Mutating a nanobody against TonB

The target is the energy transducer TonB from Paracoccaceae: MARPEREKAIKAATPDAEPSSSSVEAASTQPQSSAASRAGATDAKAQWGAAIRKRVERRKAYPRAAQGANGEVVVRMVIGTTGSLESVSVTRSSGNVELDKAALAAVRRAGRFPKAPEALEGNRHVFSLPIRFSP

The starting nanobody, numbered sequentially along its chain: EVQLVESGGGLVQPGGSLRLSCAASDYSPGLDFMGWYRQAPGKGREFVAAISSHGIILYADSVKGRFTISRDNSKNTVYLQMNSLRAEDTAVYYCAADPISDVDYDYWGQGTQVTVSS

This is the structural model for those sequences.
Amino acid sequence: MARPEREKAIKAATPDAEPSSSSVEAASTQPQSSAASRAGATDAKAQWGAAIRKRVERRKAYPRAAQGANGEVVVRMVIGTTGSLESVSVTRSSGNVELDKAALAAVRRAGRFPKAPEALEGNRHVFSLPIRFSP
Amino acid sequence: EVQLVESGGGLVQPGGSLRLSCAASDYSPGLDFMGWYRQAPGKGREFVAAISSHGIILYADSVKGRFTISRDNSKNTVYLQMNSLRAEDTAVYYCAADPISDVDYDYWGQGTQVTVSS
Repeated sequence: MARPEREKAIKAATPDAEPSSSSVEAASTQPQSSAASRAGATDAKAQWGAAIRKRVERRKAYPRAAQGANGEVVVRMVIGTTGSLESVSVTRSSGNVELDKAALAAVRRAGRFPKAPEALEGNRHVFSLPIRFSP
Repeated sequence: EVQLVESGGGLVQPGGSLRLSCAASDYSPGLDFMGWYRQAPGKGREFVAAISSHGIILYADSVKGRFTISRDNSKNTVYLQMNSLRAEDTAVYYCAADPISDVDYDYWGQGTQVTVSS
């Protein structure tokens, strides 16, 4: 029993030993890890912009001098790699000077922003940020 | 500390013209919006016109087409050309400026009287 069947069983069992090599799934993860790293850099930029917007929104205050006006101000921000605010200006007026001034104040009071993700190239980054005011 | 000095007010007949000037003295931190407000006797202060350091211009509806605001950034001076003046334009005109580094506070001049009467 063992000698003859063992020789056939050994050869047949060797293919059936579906081999521990079949337990390796590394090939499916390697390309996705590289793509995920580049997608992660894209996501990091989006998350950085969202963090900047969130800080500005937390500092937004409705100005009493606007007397209940509604409006949207678009500002252009230049932010350095360290998160420093290098410039801010109104690029589209709300039509109300008090709201336009309040938008600039919100950005400046938000102060230093999170550092730029290392995946981003360059030493300055431009954002166009709409800021809405409602009483 | 910014000081604003207005000039150019006076007495004028209806249909006449005046040009107001406002010079900012110390502006080391920079100024953003500069402009004009006015206050007639017994009334609240109302917005007239503003101009930003980047060329955004705003007018009150009551002065559009008659008043023109301009700015010389090199002198940190704002001008208000007032044409086709009417009795209802009679007021004390105040220059105002909004500093870049301290945007929670507006700077105001002492005001200059504009009187339009026949």

Every structure and every effect on binding described here is a computed prediction, not a measurement.

Trial 1 makes V103T/D106A in the nanobody's CDR3. V103 rests against A105 and R108 on a TonB helix, and D106 forms a salt bridge with K101 of the same helix. The variant underperforms the starting design in silico by a wide margin, and no reliable binding pose emerges. Making a hydrophobic contact more polar and removing a partner for the lysine could each be costly.

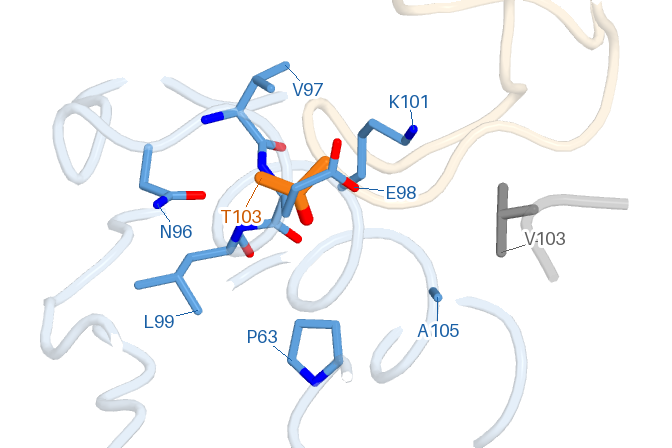
V103T near TonB K101 and A105, with the variant overlaid on the earlier pose, the old side chain gray, the new one orange and target residues blue. In every panel, a dashed line is a polar contact in that particular model; the text counts only contacts that most of the models share.

Trial 2, I56M/V103L, replaces CDR2 residue I56, which touches V90 on a TonB strand, and again changes the valine beside TonB A105 and R108. This pair also underperforms heavily in silico, with no dependable pose. Both new side chains are hydrophobic, but neither branches at the beta carbon as the originals do, so shape may matter here.

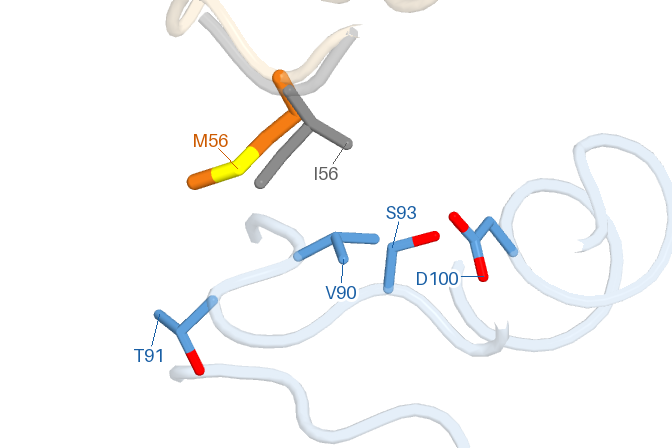
I56M near TonB V90 and T91, with the variant overlaid on the earlier pose.

In trial 3, S52Y/D106T changes a CDR2 serine with no lasting target contact and the aspartate paired with TonB K101. The variant greatly outperforms the starting design in silico and, with both mutations, becomes the best design so far. Y52 lies against TonB V90 and D100 and hydrogen bonds to that aspartate, while T106 holds K101 through a hydrogen bond. Nanobody D32, I56 and L58 gain contacts with TonB L104, T91 and N96, respectively, though nanobody I100 loses a backbone hydrogen bond to R108. The tyrosine plausibly fills unused space between strand and helix, but its share of the gain is not isolated.

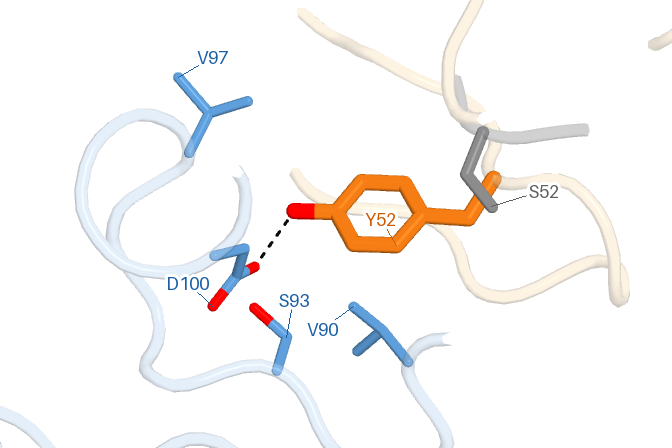
S52Y beside TonB V90, V97 and D100.

Trial 4 introduces F33L/D98H. F33, in CDR1, covers TonB V97, D100, K101 and L104, while D98, in CDR3, forms a salt bridge with K101. In silico, the result falls far short of the best design so far. The pose shifts, both new side chains touch only K101, and nanobody D32 loses its salt bridge to TonB R108. Leucine probably covers the helix less well than a flat ring, and a mostly neutral histidine cannot supply the missing charge.

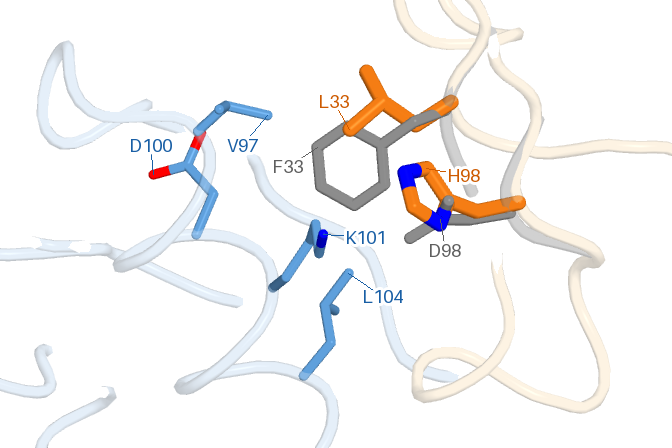
F33L/D98H beside TonB V97, D100, K101 and L104.

Trial 5 makes Y52T/I57T in CDR2, replacing the tyrosine on TonB V90 and D100 and an isoleucine with no steady contact. The variant underperforms severely in silico. Neither threonine engages the target, the pose moves, and nanobody H54 and I56 lose their packing on TonB S89 and V90. Threonine at position 52 is probably too short to span the gap that tyrosine fills.

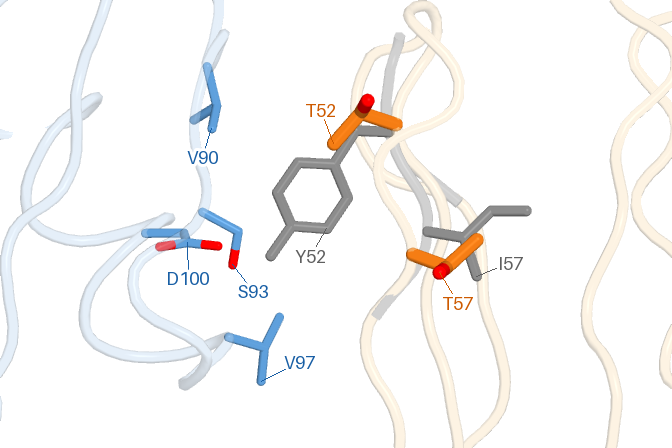
Y52T/I57T with TonB V90, V97 and D100.

In trial 6, L58K/D98Y alters the CDR2 leucine lying across TonB G95, N96 and V97, along with the aspartate that pairs with K101. A large drop in silico follows. K58 touches only TonB S93, and Y98 meets K101 and L104 without a salt bridge, while nanobody F33 loses TonB D100 and L104. The pair seems to give up both a hydrophobic fit and a charge match, and the new ring may crowd F33.

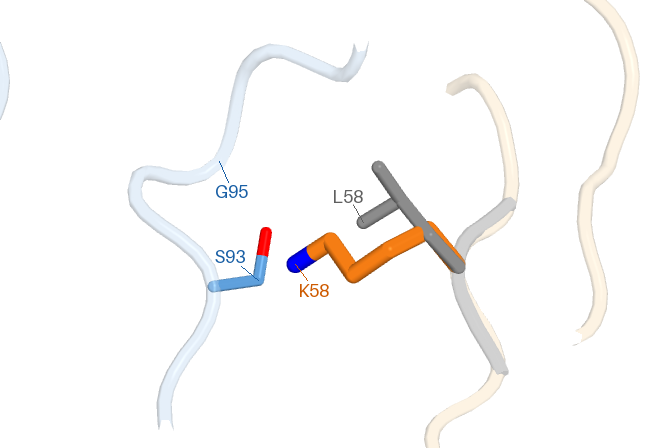
L58K near TonB S93 and G95, with the old binder overlaid on the new pose.

Trial 7 combines S28T/V103I. S28, in CDR1, has no stable target contact, and V103 sits on TonB A105 and R108. The variant outperforms the best design so far in silico, and both mutations are carried forward. T28 stays clear of the target, whereas I103 keeps the valine's contacts and adds TonB R109, and nanobody D104 now touches A105. Isoleucine preserves beta branching while adding a carbon, which makes it the likelier contributor, although it is not tested alone.

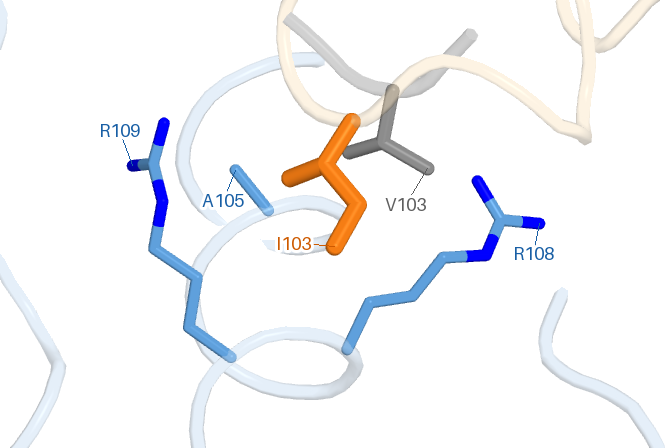
V103I beside TonB A105, R108 and R109.

Trial 8, F33L/I100Q/T106E, changes three residues facing the helix: the ring on TonB V97, D100, K101 and L104, the CDR3 isoleucine on R108, and the threonine bonded to K101. The design underperforms badly in silico and has no convincing pose. Glutamate could in principle pair with the lysine, but any benefit may be outweighed by losing the ring and a hydrophobic contact with the arginine's side chain.

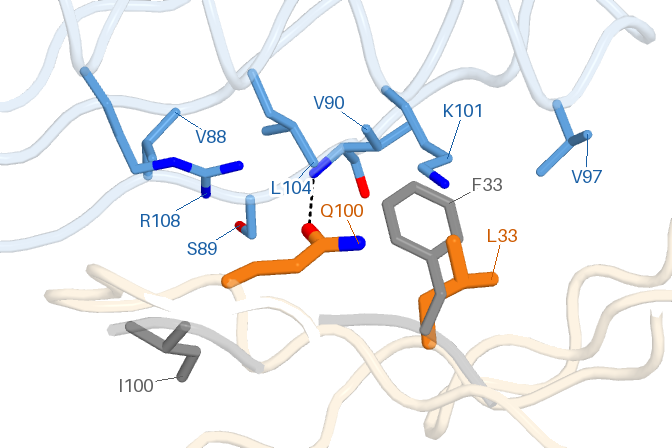
F33L/I100Q with TonB V97, K101, L104 and R108.

Trial 9 places two aromatics in CDR2 with I56F/L58Y. I56 touches TonB V90 and T91, and L58 covers G95, N96 and V97. In silico, the variant underperforms by a long way, and its placement on the target is uncertain. With no contacts to inspect, one possibility is that two more rings near nanobody Y52 are too bulky for this surface.

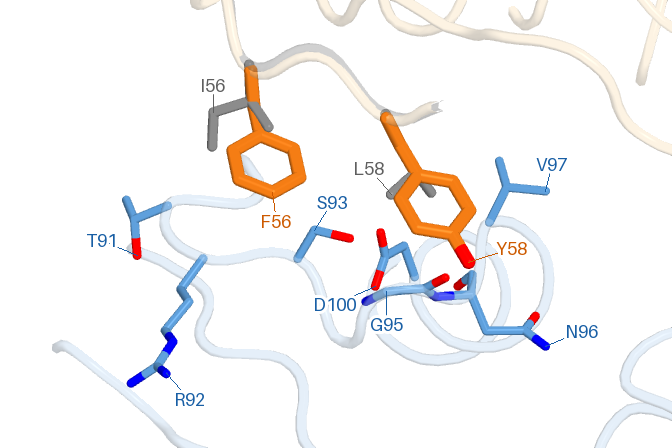
I56F/L58Y near TonB T91, G95, N96 and V97, with the variant overlaid on the earlier pose.

Trial 10 uses L58T/I103E, replacing the leucine on TonB G95, N96 and V97 and the isoleucine on A105, R108 and R109. It strongly underperforms the best design so far in silico. In a shifted pose, T58 hydrogen bonds to TonB S93 and keeps G95 but loses N96 and V97. E103 finds no lasting partner despite the two arginines, suggesting that this site rewards nonpolar packing more than an opposite charge.

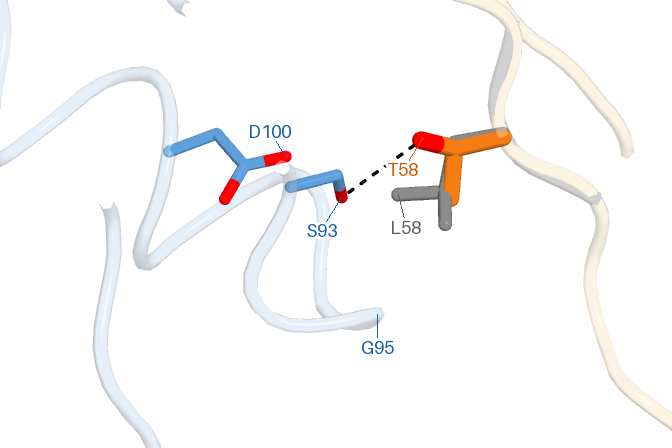
L58T near TonB S93, G95 and D100, with the old binder overlaid on the new pose.

In trial 11, S53L/L58Y changes a CDR2 serine that grazes TonB S89 and the leucine over G95, N96 and V97. The variant underperforms markedly in silico. L53 makes no steady contact, while Y58 touches TonB N96, V97 and D100 and hydrogen bonds to the last. However, the pose shifts and nanobody D32 loses both TonB L104 and its salt bridge to R108. A good local contact may thus come at the expense of the fit elsewhere.

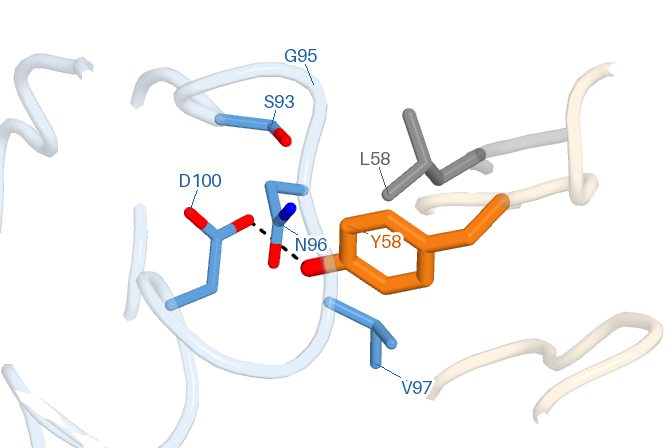
L58Y beside TonB G95, N96, V97 and D100.

Trial 12 makes D98E/I103L/D104Y in CDR3. D98 pairs with TonB K101, I103 rests on A105, R108 and R109, and D104 touches A105 and forms a salt bridge with R109. Performance in silico drops steeply. E98 keeps its salt bridge, L103 makes only a backbone hydrogen bond to TonB R108, and Y104 lies on A105 and R108. Nanobody D32 loses its bridge to R108, and F33 loses K101. Leucine's shape and tyrosine's bulk may both disturb how the loop sits on the helix.

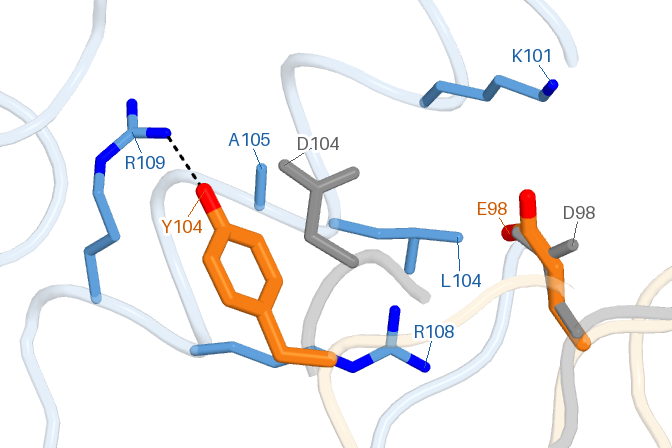
D98E/D104Y near TonB K101, A105, R108 and R109, with the old binder overlaid on the new pose.

Trial 13, F33P/I56T, replaces the ring on the TonB helix and the isoleucine on strand residues V90 and T91. The variant underperforms by a large margin in silico. P33 has no stable contact, T56 only brushes TonB S93, and the displaced nanobody loses the bonds from its D32 to R108 and from framework Y37 to TonB E98. Both mutations remove hydrophobic surface, and proline may also distort CDR1.

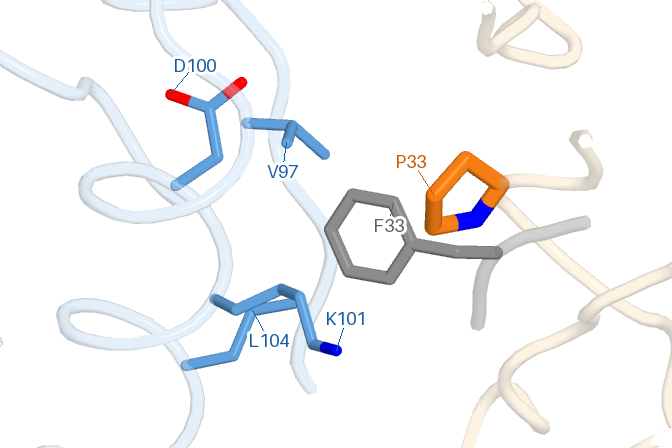
F33P with TonB V97, D100, K101 and L104.

Trial 14 introduces H54G/I57T/D104G. H54, in CDR2, touches and hydrogen bonds to TonB S89, I57 has no steady contact, and D104 meets A105 and pairs with R109. This variant outperforms in silico and becomes the best design so far, keeping all three mutations. The glycines only skim their former partners, and T57 stays off the target. Nanobody D32 gains packing against TonB R108, while Y37 loses a hydrogen bond to K101 and D98 keeps only its salt bridge there. The contacts do not explain the gain, though glycine may let the loops settle more easily. The tolerance of I57T here also points to Y52T as the likelier cause of the loss in trial 5.

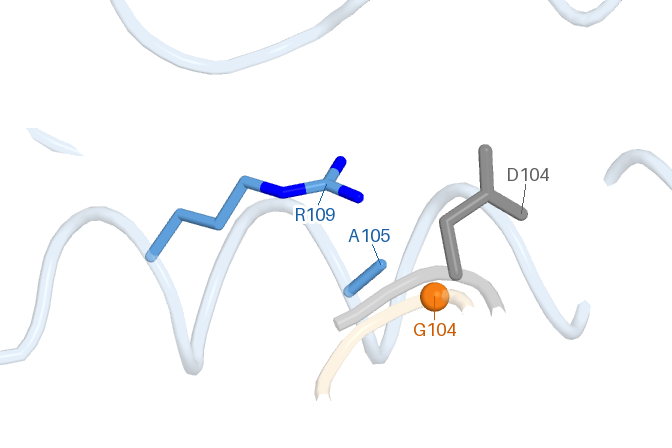
D104G near TonB A105 and R109, with the old binder overlaid on the new pose.

Trial 15 makes F33G/A50L/G54W. F33 now touches TonB V97 and K101, while CDR2 residues A50 and G54 lightly contact V97 and S89, respectively. In silico, it greatly underperforms the best design so far. The nanobody adopts a different pose, with G33 out of contact, L50 on TonB K101 and W54 on R108. Removing the central ring while adding bulk in CDR2 probably spoils the original fit.

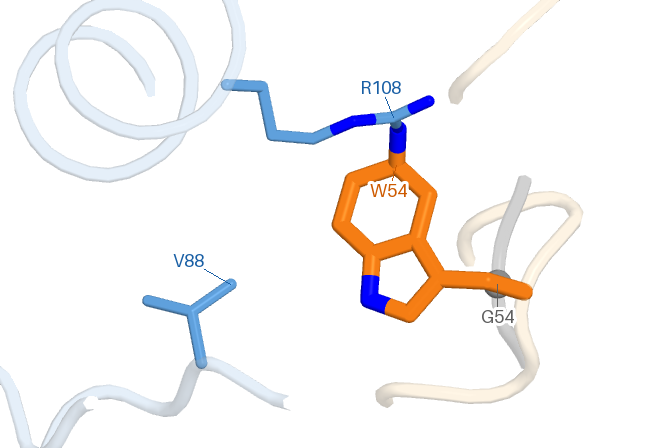
G54W near TonB V88 and R108, with the old binder overlaid on the new pose.

In trial 16, G55P/I103F/T106A changes a CDR2 glycine with no lasting contact, the isoleucine on TonB A105, R108 and R109, and the threonine bonded to K101. The design underperforms sharply in silico. The pose shifts, and none of the three new residues holds a target contact. Phenylalanine may be too large for the isoleucine's site, alanine cannot hydrogen bond through its side chain, and proline may strain CDR2.

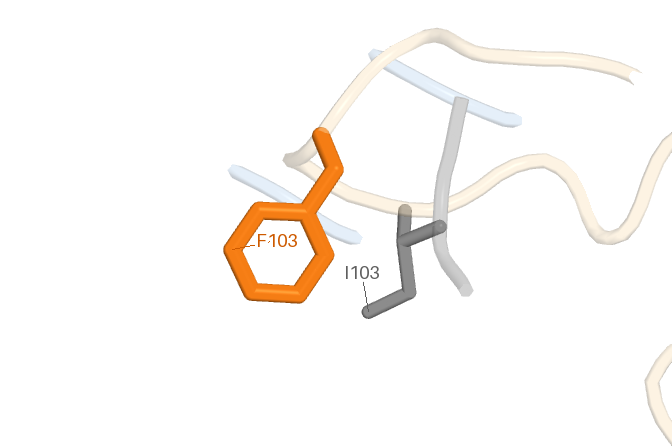
I103F, with the old binder overlaid on the new pose and no target residue near enough to draw.

Trial 17, F33Y/D98G, adds a hydroxyl to the ring on TonB V97 and K101 and removes the aspartate paired with that lysine. The variant underperforms in silico, though less drastically than the earlier losses. Y33 keeps only TonB K101, G98 makes no contact, and in the shifted pose nanobody D32 and I100 lose packing on R108 and I103 loses A105. Retaining a ring may limit the damage, but the two effects cannot be separated.

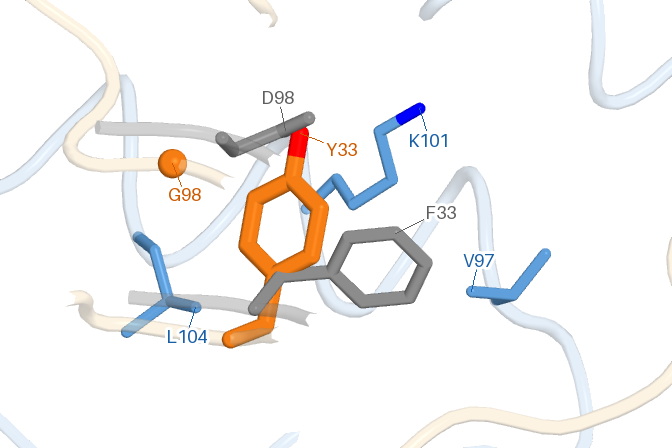
F33Y/D98G with TonB V97, K101 and L104.

Trial 18 combines Y52D/L58I/I100V, changing the tyrosine on TonB V90 and D100, the leucine on G95, N96 and V97, and the isoleucine on R108. It underperforms substantially in silico, and the pose moves. D52 hydrogen bonds to the backbone of TonB V90, I58 trades G95 and N96 for D100, and V100 still touches R108. Losing the ring and placing a negative charge near TonB D100 is a plausible cause, though the other changes may contribute.

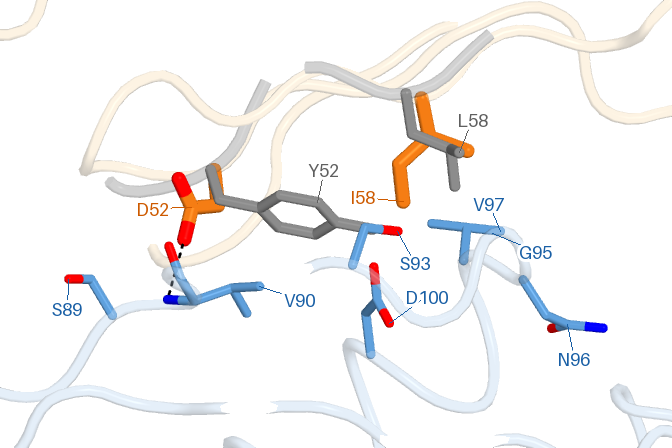
Y52D/L58I beside TonB V90, G95, N96, V97 and D100.

The best design overall comes from trial 14 and carries S28T/S52Y/H54G/I57T/V103I/D104G/D106T. It far outperforms the starting nanobody in silico, and its interface is predicted with confidence.

Its sequence is: EVQLVESGGGLVQPGGSLRLSCAASDYTPGLDFMGWYRQAPGKGREFVAAIYSGGITLYADSVKGRFTISRDNSKNTVYLQMNSLRAEDTAVYYCAADPISDIGYTYWGQGTQVTVSS

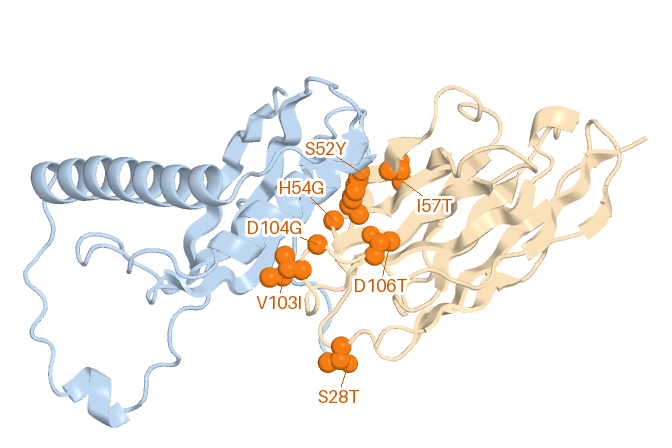
The final complex, with TonB pale blue, the nanobody pale orange and the side chains that differ from the start as orange spheres.

On this target, the predictions favor a binder that covers the helix from V97 to R109 and reaches the adjoining loop and strand. They favor phenylalanine at nanobody position 33 over TonB V97 and K101, supported by framework F47 on V97, and tyrosine at 52 spanning TonB V90 and D100. Aliphatic side chains complete the fit: leucine at 58 on TonB G95 to V97, and isoleucines at 56 on T91, at 100 on R108, and at 103 on A105, R108 and R109.

The favored polar contacts join nanobody D32 to TonB R108, nanobody D98 and T106 to K101, and framework Y37 to TonB E98. Glycine is accepted at nanobody positions 54 and 104, so not every hydrogen bond or salt bridge needs preserving. The predictions disfavor losing the ring at 33 or 52, removing the acid at 98, replacing the leucine at 58, and putting anything tried other than valine or isoleucine at 103. Because every trial changes several residues together, these preferences remain inferences from combinations.